Mutating a nanobody against a UspA family protein

One arginine, set in a helix among isoleucines and charged residues, touches all three CDR loops of our starting nanobody. It belongs to the target, a nucleotide-binding universal stress protein of the UspA family from Gammaproteobacteria. Every structure and binding outcome here is a computer prediction, with nothing measured at the bench.

Target: MAYGISTILYATDLGPRGPEVFRHAAGIARRFEAKVHILTVIEAIGDYANVTLDAYVPNEIIEQIRTDGIKRIREDLDSRLAAFDAANPDLASKDVVASVQILEGNAAELILKEAERLKADLIVLGSHGHSAIGEMLIGSVAHKITVRSDVPVLLVPINK

Starting nanobody: QVQLVESGGGLVQAGGSLRLSCAASGRTFSIALMGWFRQAPGKERESVAAILIYSGSTHYADSVKGRFTISRDNSKNTVYLQMNSLKPEDTAVYYCAALAYPGPTSLGLSAYWGQGTQVTVSS

Predicted complex (target, then binder):
Amino acid sequence: MAYGISTILYATDLGPRGPEVFRHAAGIARRFEAKVHILTVIEAIGDYANVTLDAYVPNEIIEQIRTDGIKRIREDLDSRLAAFDAANPDLASKDVVASVQILEGNAAELILKEAERLKADLIVLGSHGHSAIGEMLIGSVAHKITVRSDVPVLLVPINK
Amino acid sequence: QVQLVESGGGLVQAGGSLRLSCAASGRTFSIALMGWFRQAPGKERESVAAILIYSGSTHYADSVKGRFTISRDNSKNTVYLQMNSLKPEDTAVYYCAALAYPGPTSLGLSAYWGQGTQVTVSS
């Protein structure tokens, strides 16, 4: 029975080293004729600093900012994929990317849930997230995924 | 952190015009909204006008609609408030404010305020 990978979940927090991590997912997908599903998890709107302005801004404007924010994130993802393709013509992300999802909630929980839903064979992550503290060996989301995942996890080192 | 610097306030006669400017500087991921607020003596601070940076959508308080125009400089984090047909009721300290995202996948908002600029409209 030949070893194979068919479905890869790539999770990104849109950090500056995301292309480095994605290159591994796309390269593996090309070699195995697998598909990559991209997931970005939005942190919940909540207890953010200095929210006093909310008292002066109508709810309809806040909701439009939320809608605009989601559109901004989608456009950022699309732009990053276009830039990646320009820099890596041999990988052609259009051919390997099967879906792009933006979900709101707890990152570790949603990554594991989506990996299970998609029947992913591999999860690809950076070793640290956008907000990771530099003294940790791996970020807290990456740590939770490696401890709890039922499938292999590829951690791409980005703390160097 | 974002710093906001207002300019353009002053004394003007009723029916006159003023143009306020607000320049944003400093480090933040992205500004979602910039706007103008005002506070008259003995009154609570109220919104005047706002512009959403991503969409360009503008919003105005009913009391200034048709008289005030908010706009922005496409190449800079600067917004303007053109105030025409000024009335004594427009006398207030005008504050620039911004809402900003702290990170690329955050929809949370941090608020920043300028120091304010006085607008006085004499009858």
């Amino acid at each position: 029975m030949a070893y194979g990978i068919s479905t890869i979940l790539y999770a990104t927090d849109l950090g500056p080293r995301g292309p480095e991590v994605f290159r591994h997912a796309a390269g593996i997908a090309r070699r195995f004729e697998a598909k990559v599903h991209i997931l970005t998890v939005i942190e919940a709107i909540g207890d953010y600093a200095n929210v006093t302005l909310d008292a002066y801004v109508p709810n309809e404007i806040i909701e439009q900012i939320r809608t605009d924010g989601i559109k901004r994130i989608r456009e950022d993802l699309d732009s990053r994929l276009a830039a990646f393709d320009a820099a890596n013509p041999d990988l052609a992300s259009k051919d390997v990317v099967a879906s792009v999802q933006i979900l709101e909630g707890n990152a570790a929980e949603l990554i594991l849930k989506e990996a299970e839903r998609l029947k992913a064979d591999l999860i690809v992550l950076g070793s640290h997230g956008h907000s990771a503290i530099g003294e940790m060996l791996i970020g807290s989301v990456a740590h939770k995924i490696t401890v709890r995942s039922d499938v292999p996890v590829l951690l791409v080192p980005i703390n160097k | 952190q974002v710093q906001l610097v207002e300019s353009g306030g002053g004394l003007v006669q009723a029916g006159g015009s003023l143009r306020l400017s607000c320049a944003a500087s400093g480090r933040t991921f992205s500004i979602a909204l910039m706007g103008w607020f005002r506070q008259a003596p003995g009154k609570e601070r109220e919104s005047v006008a706002a512009i959403l940076i991503y969409s360009g959508s503008t919003h105005y308080a009913d009391s200034v609609k048709g008289r005030f125009t908010i706009s922005r400089d496409n190449s800079k984090n600067t917004v303007y408030l053109q105030m025409n047909s000024l009335k004594p009721e427009d006398t207030a300290v005008y504050y620039c404010a911004a809402l900003a995202y702290p990170g690329p996948t955050s929809l949370g908002l941090s608020a920043y305020w300028g120091q304010g600029t006085q607008v006085t409209v004499s009858s």

Residues are numbered sequentially along each chain, without an antibody numbering scheme. Mutations are always in the nanobody, and each design is compared with the parent sequence, the best one so far.

1. Q: What does Y54I/P104G do? A: It is predicted to bind worse. In CDR2, Tyr54 lies against the target's Asp68, Lys71, Arg72 and Glu75, hydrogen bonding to the last; isoleucine keeps only Asp68 and Arg72. In CDR3, glycine gives up proline's contacts with target Leu14, His130 and Arg72. Either loss could matter.

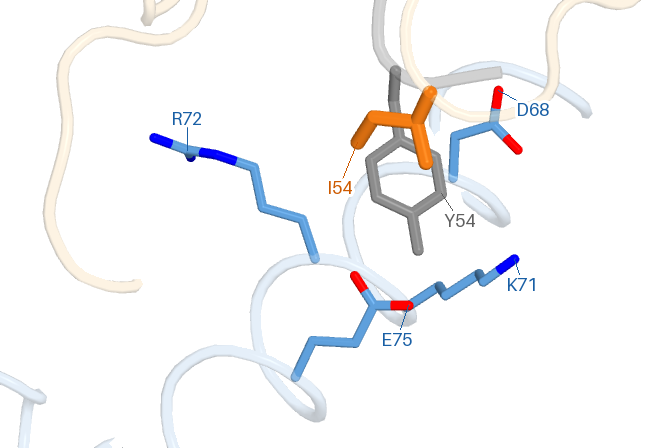
Y54I beside target Asp68, Lys71, Arg72 and Glu75, with the old side chain gray, the new one orange and target residues blue. Here and below, any dashes link polar atoms that lie close in one sampled model; the discussion ignores those that don't recur across predictions.

2. Q: How does S55K/S110R fare? A: Predicted affinity is essentially unchanged, and the parent stays. Lys55 loses serine's hydrogen bond to target Asp68 and brings positive charge near target Lys71, while Arg110 finds no lasting partner. That hydrogen bond appears dispensable.

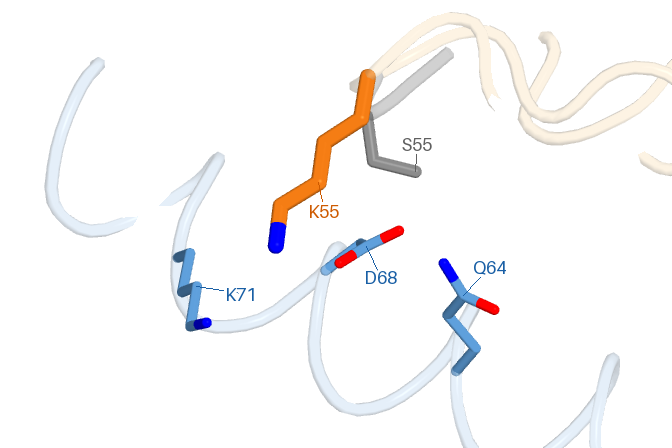
S55K with target Gln64, Asp68 and Lys71.

3. Q: What about L52N/S57L/A111Y? A: Predicted affinity is far lower. In the parent, Leu52 rests on target Gln64 and Ile65, Ser57 hydrogen bonds to that glutamine, and Ala111 meets target Asn50 and Leu53. The mutant has no reliable docked structure, so the damage cannot be traced to one change.

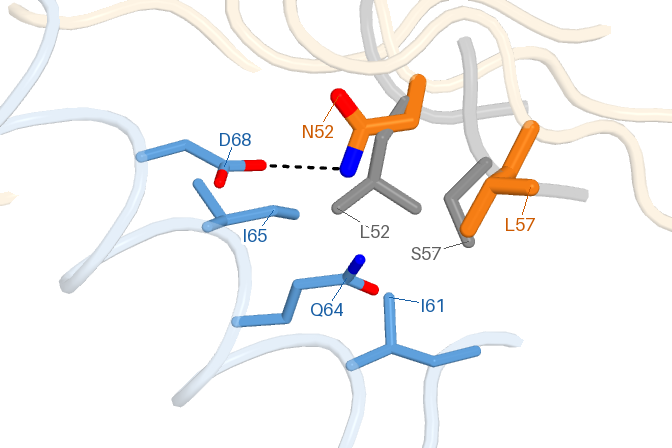
L52N and S57L with target Ile61, Gln64, Ile65 and Asp68.

4. Q: Does swapping hydrophobic residues in CDR3, with L107I/L109F/A111V, matter? A: The design is predicted to bind worse. Ile107 keeps leucine's partners, target Ile42, Ile45, Gly69 and Ile70. Phe109, however, shifts from target Ile65 to Leu53, and Val111 loses alanine's backbone hydrogen bond to target Asn50. Shape may count as much as greasiness here.

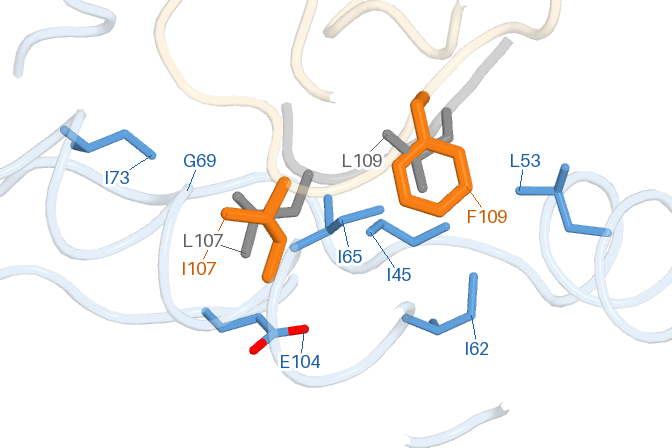
L107I and L109F among target Ile45, Leu53, Ile65 and Gly69.

5. Q: What comes of H59R/L107D? A: Predicted binding is much worse, and no convincing complex emerges. Aspartate would put a charge among the target isoleucines surrounding Leu107, a likely penalty. But CDR2 also loses His59, which touches target Ile61 and hydrogen bonds to Gln64.

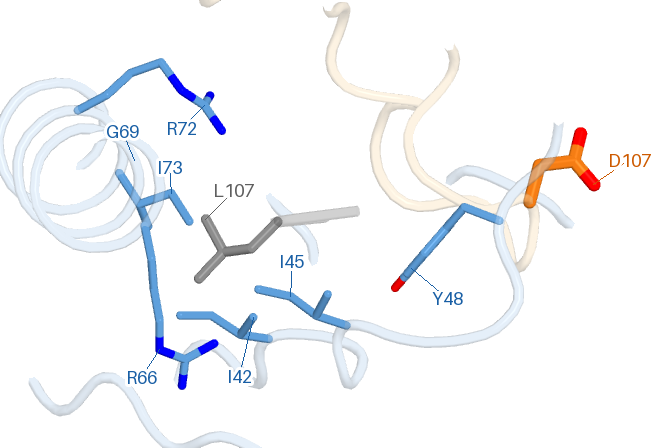
L107D, laid onto the parent's pose, near target Ile42, Ile45 and Gly69.

6. Q: And A32D/Y101I? A: This pair is predicted to bind far worse. Tyr101 in CDR3 leans on target Arg72 and hydrogen bonds to the backbone of target Ile65; isoleucine has no hydroxyl and only grazes the arginine. Asp32 in CDR1 makes little contact, though its charge near that same Ile65 may also hurt.

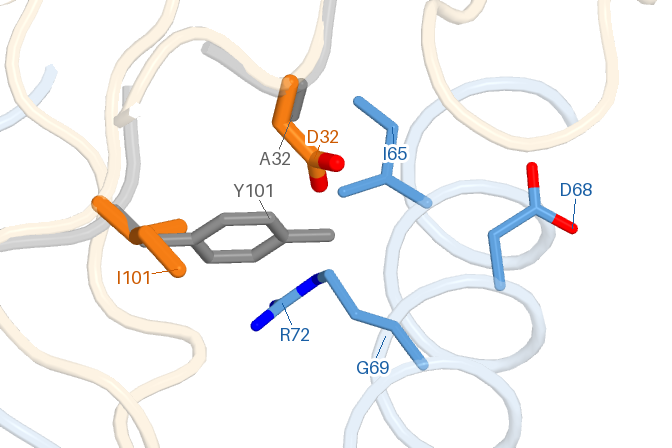
Y101I and A32D with target Ile65, Asp68, Gly69 and Arg72.

7. Q: How does G108E/L109F compare? A: Predicted affinity is lower. Glu108 adds a hydrogen bond to the backbone of target Gly46, and Phe109 reaches target Tyr48 while keeping Ile65. These gains do not explain the result, although both designs containing Phe109 have now fallen short.

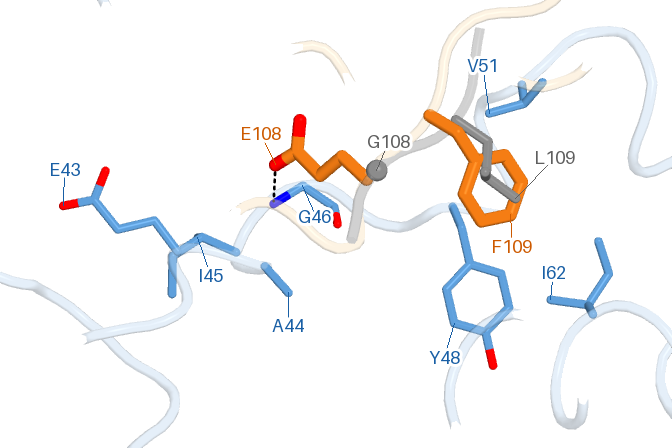
L109F and G108E near target Glu43, Ile45, Gly46 and Tyr48.

8. Q: What happens with two leucines in CDR3, Y101L/T105L? A: Predicted affinity drops sharply, leaving no trustworthy pose. Tyr101 and its hydrogen bond are gone again. Thr105, which touches target Asp13 and Leu14 and pairs its backbone with target Glu43, changes too, so this design alone cannot separate them.

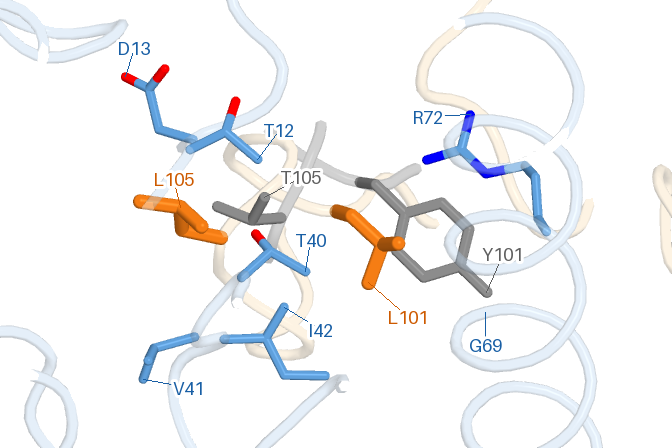
T105L and Y101L with target Asp13, Thr40, Ile42 and Arg72.

9. Q: What does P102K/T105L give? A: It is predicted to bind better and becomes the parent sequence. Leu105 keeps threonine's contacts and extends to Thr40 and Ile42 on a target strand, while Tyr101 gains a hydrogen bond to the backbone of target Gly69. Lys102 has no steady partner, so leucine's added packing is the likelier cause. That also points to Y101L as the trouble in design 8.

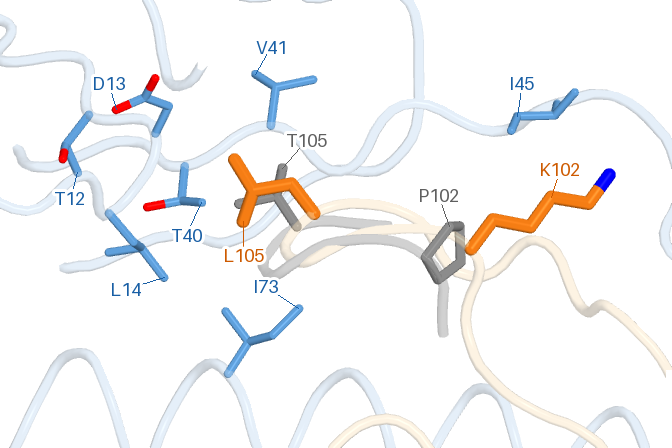
T105L and P102K with target Asp13, Leu14, Thr40 and Val41.

10. Q: Where does Y54I/Y101W/L107M land? A: It is predicted to bind worse than the new parent. Ile54 again lacks the hydrogen bond to target Glu75. Trp101 covers the same residues as tyrosine but makes neither backbone hydrogen bond, and Met107 trades target Ile70 and Glu104 for Arg66. Bulk alone seems a poor substitute for the tyrosine hydroxyls.

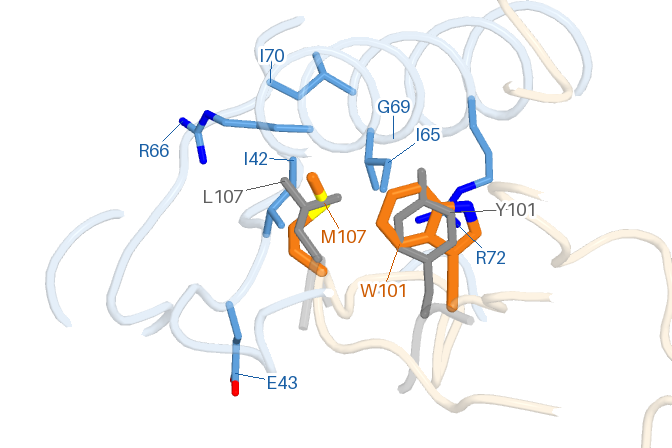
L107M and Y101W among target Ile42, Ile65, Gly69, Ile70 and Arg72.

11. Q: What is the effect of L52I/S55F/G108R? A: Predicted affinity falls. Ile52 adds target Ile61 to its neighbors, and Arg108 forms a salt bridge with target Glu43. Phe55 replaces a hydrogen bond with a ring against the target's charged Asp68 and Lys71. That may be a poor match, but the contacts give no clear explanation.

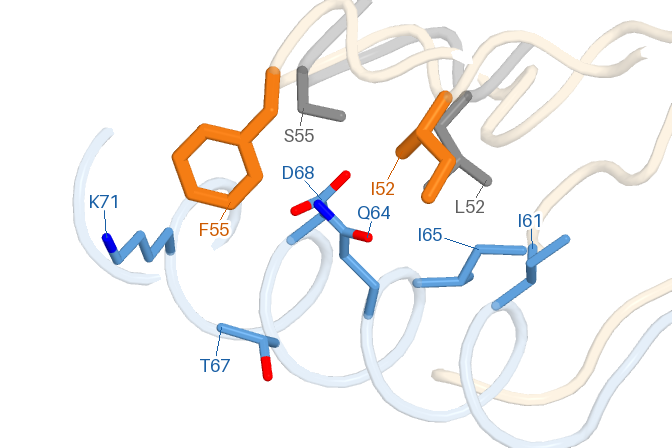
L52I and S55F with target Ile61, Gln64, Ile65, Asp68 and Lys71.

12. Q: How about L52F/P104R? A: Predicted affinity is higher, and both mutations join the parent sequence. Phe52 spans target Ile61, Gln64 and Ile65. Where Pro104 now only brushes the target, arginine lies against target Leu14 and hydrogen bonds to the backbone of Asp13 and Leu14, despite the like charge of target Arg80 nearby. Either mutation, or both, could be responsible.

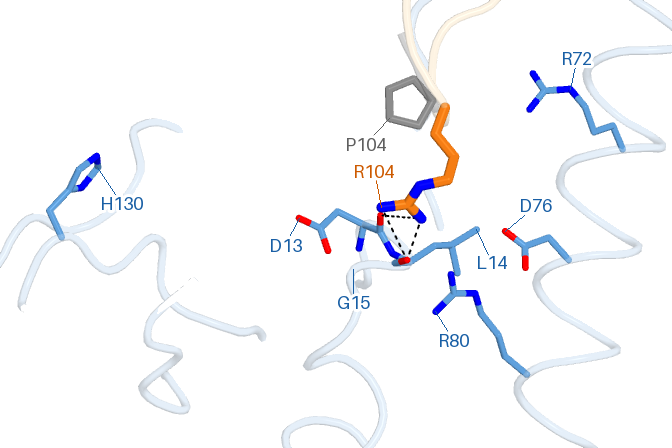
P104R with target Asp13, Leu14, Asp76 and Arg80.

13. Q: What follows from F52N/Y54I/K102P? A: The design is predicted to bind much worse, with no dependable placement on the target. It removes both CDR2 rings that lie along the target helix from Ile61 to Glu75. Restoring Pro102 seems less likely to matter, since lysine there holds no stable contact.

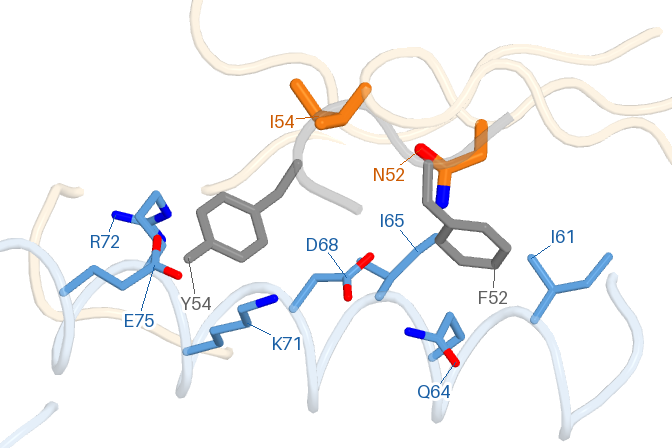
F52N and Y54I along target Ile61, Ile65, Asp68, Arg72 and Glu75.

14. Q: What does F52N/R104L/S110L change? A: Predicted affinity is far lower. Asn52 hydrogen bonds to target Asp68 but abandons Ile61, Gln64 and Ile65. Leu104 still touches target Leu14, without arginine's hydrogen bonds, and Leu110 picks up target Ala49. All three Asn52 designs fare badly, suggesting this position needs a hydrophobic side chain, though none tests it alone.

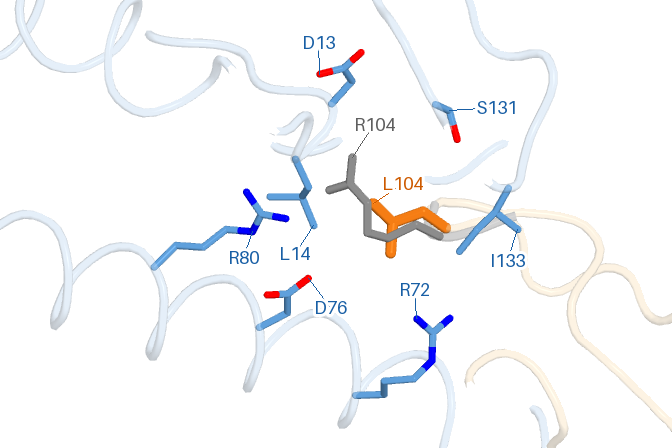
R104L with target Asp13, Leu14, Asp76 and Arg80.

15. Q: How does A32G/L109F do? A: It is predicted to bind worse. Gly32, like alanine, only skims target Ile65. Phe109 exchanges target Ile45 for Leu53, and the nanobody's Leu33 loses its contact with target Ile65. This third setback with Phe109 suggests the ring fits less well than leucine, although glycine could also loosen CDR1.

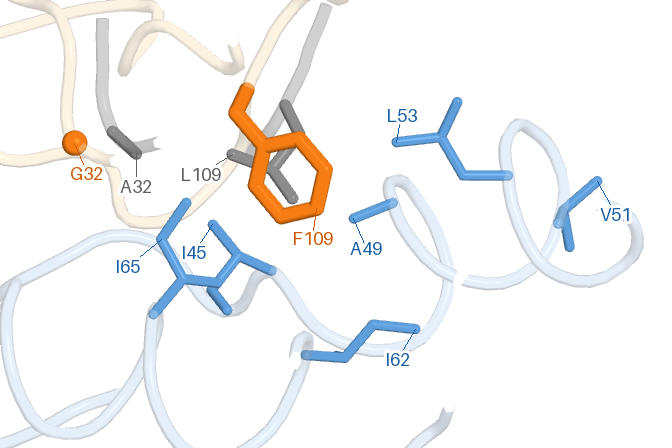
L109F and A32G with target Ile45, Leu53 and Ile65.

16. Q: What results from F29S/L99I/G108R? A: Predicted affinity rises, and all three mutations are kept. In CDR3, Ile99 settles against target Leu53 and Ile65, where leucine makes only glancing contact, and Arg108 lies along target Glu43. Position 29 in CDR1 has no steady contact before or after. Arg108 also appears in design 11, so it does not guarantee a gain, and the credit remains uncertain.

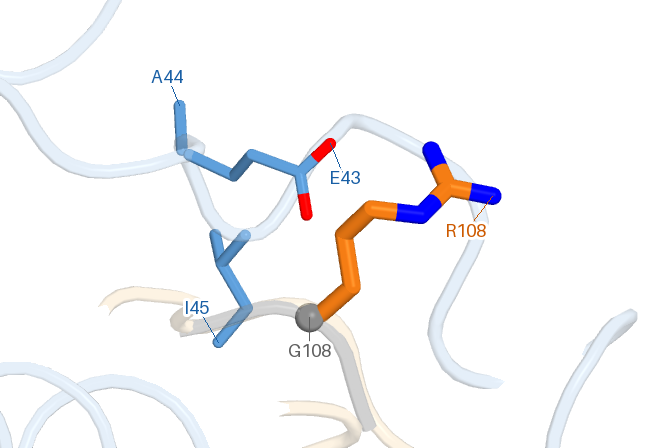
G108R beside target Glu43, Ala44 and Ile45.

Design 16 is the best overall. It carries F29S/L52F/L99I/P102K/P104R/T105L/G108R and is predicted to bind far better than the start, with a confidently modelled interface in which Arg104 also forms a salt bridge with target Asp76.

Final nanobody: QVQLVESGGGLVQAGGSLRLSCAASGRTSSIALMGWFRQAPGKERESVAAIFIYSGSTHYADSVKGRFTISRDNSKNTVYLQMNSLKPEDTAVYYCAAIAYKGRLSLRLSAYWGQGTQVTVSS

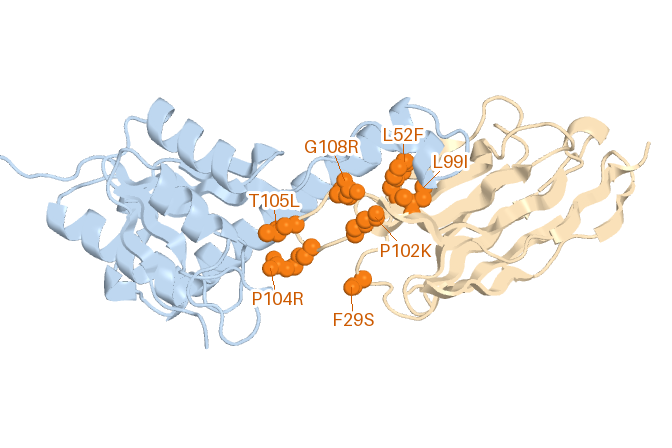
The final complex, with the target pale blue, the nanobody pale orange and side chains that differ from the start as orange spheres.

So what does this target want? The predictions favor hydrophobic cover for its isoleucine-rich surface: phenylalanine at nanobody position 52 over target Ile61 and Ile65, isoleucine at 99 and leucine at 109 against target Leu53 and Ile65, and leucines at 105 and 107 around target Ile42. They also favor tyrosines at 54 and 101, whose rings flank target Arg72 and whose hydroxyls can reach target Glu75 and the helix backbone. Arginines at 104 and 108 suit the acidic edges near target Asp76 and Glu43.

The predictions argue against asparagine at 52, aspartate at 107, phenylalanine at 109 and replacing either tyrosine. Since every design changes several residues at once, these preferences are inferences, firmest where the same pattern recurs.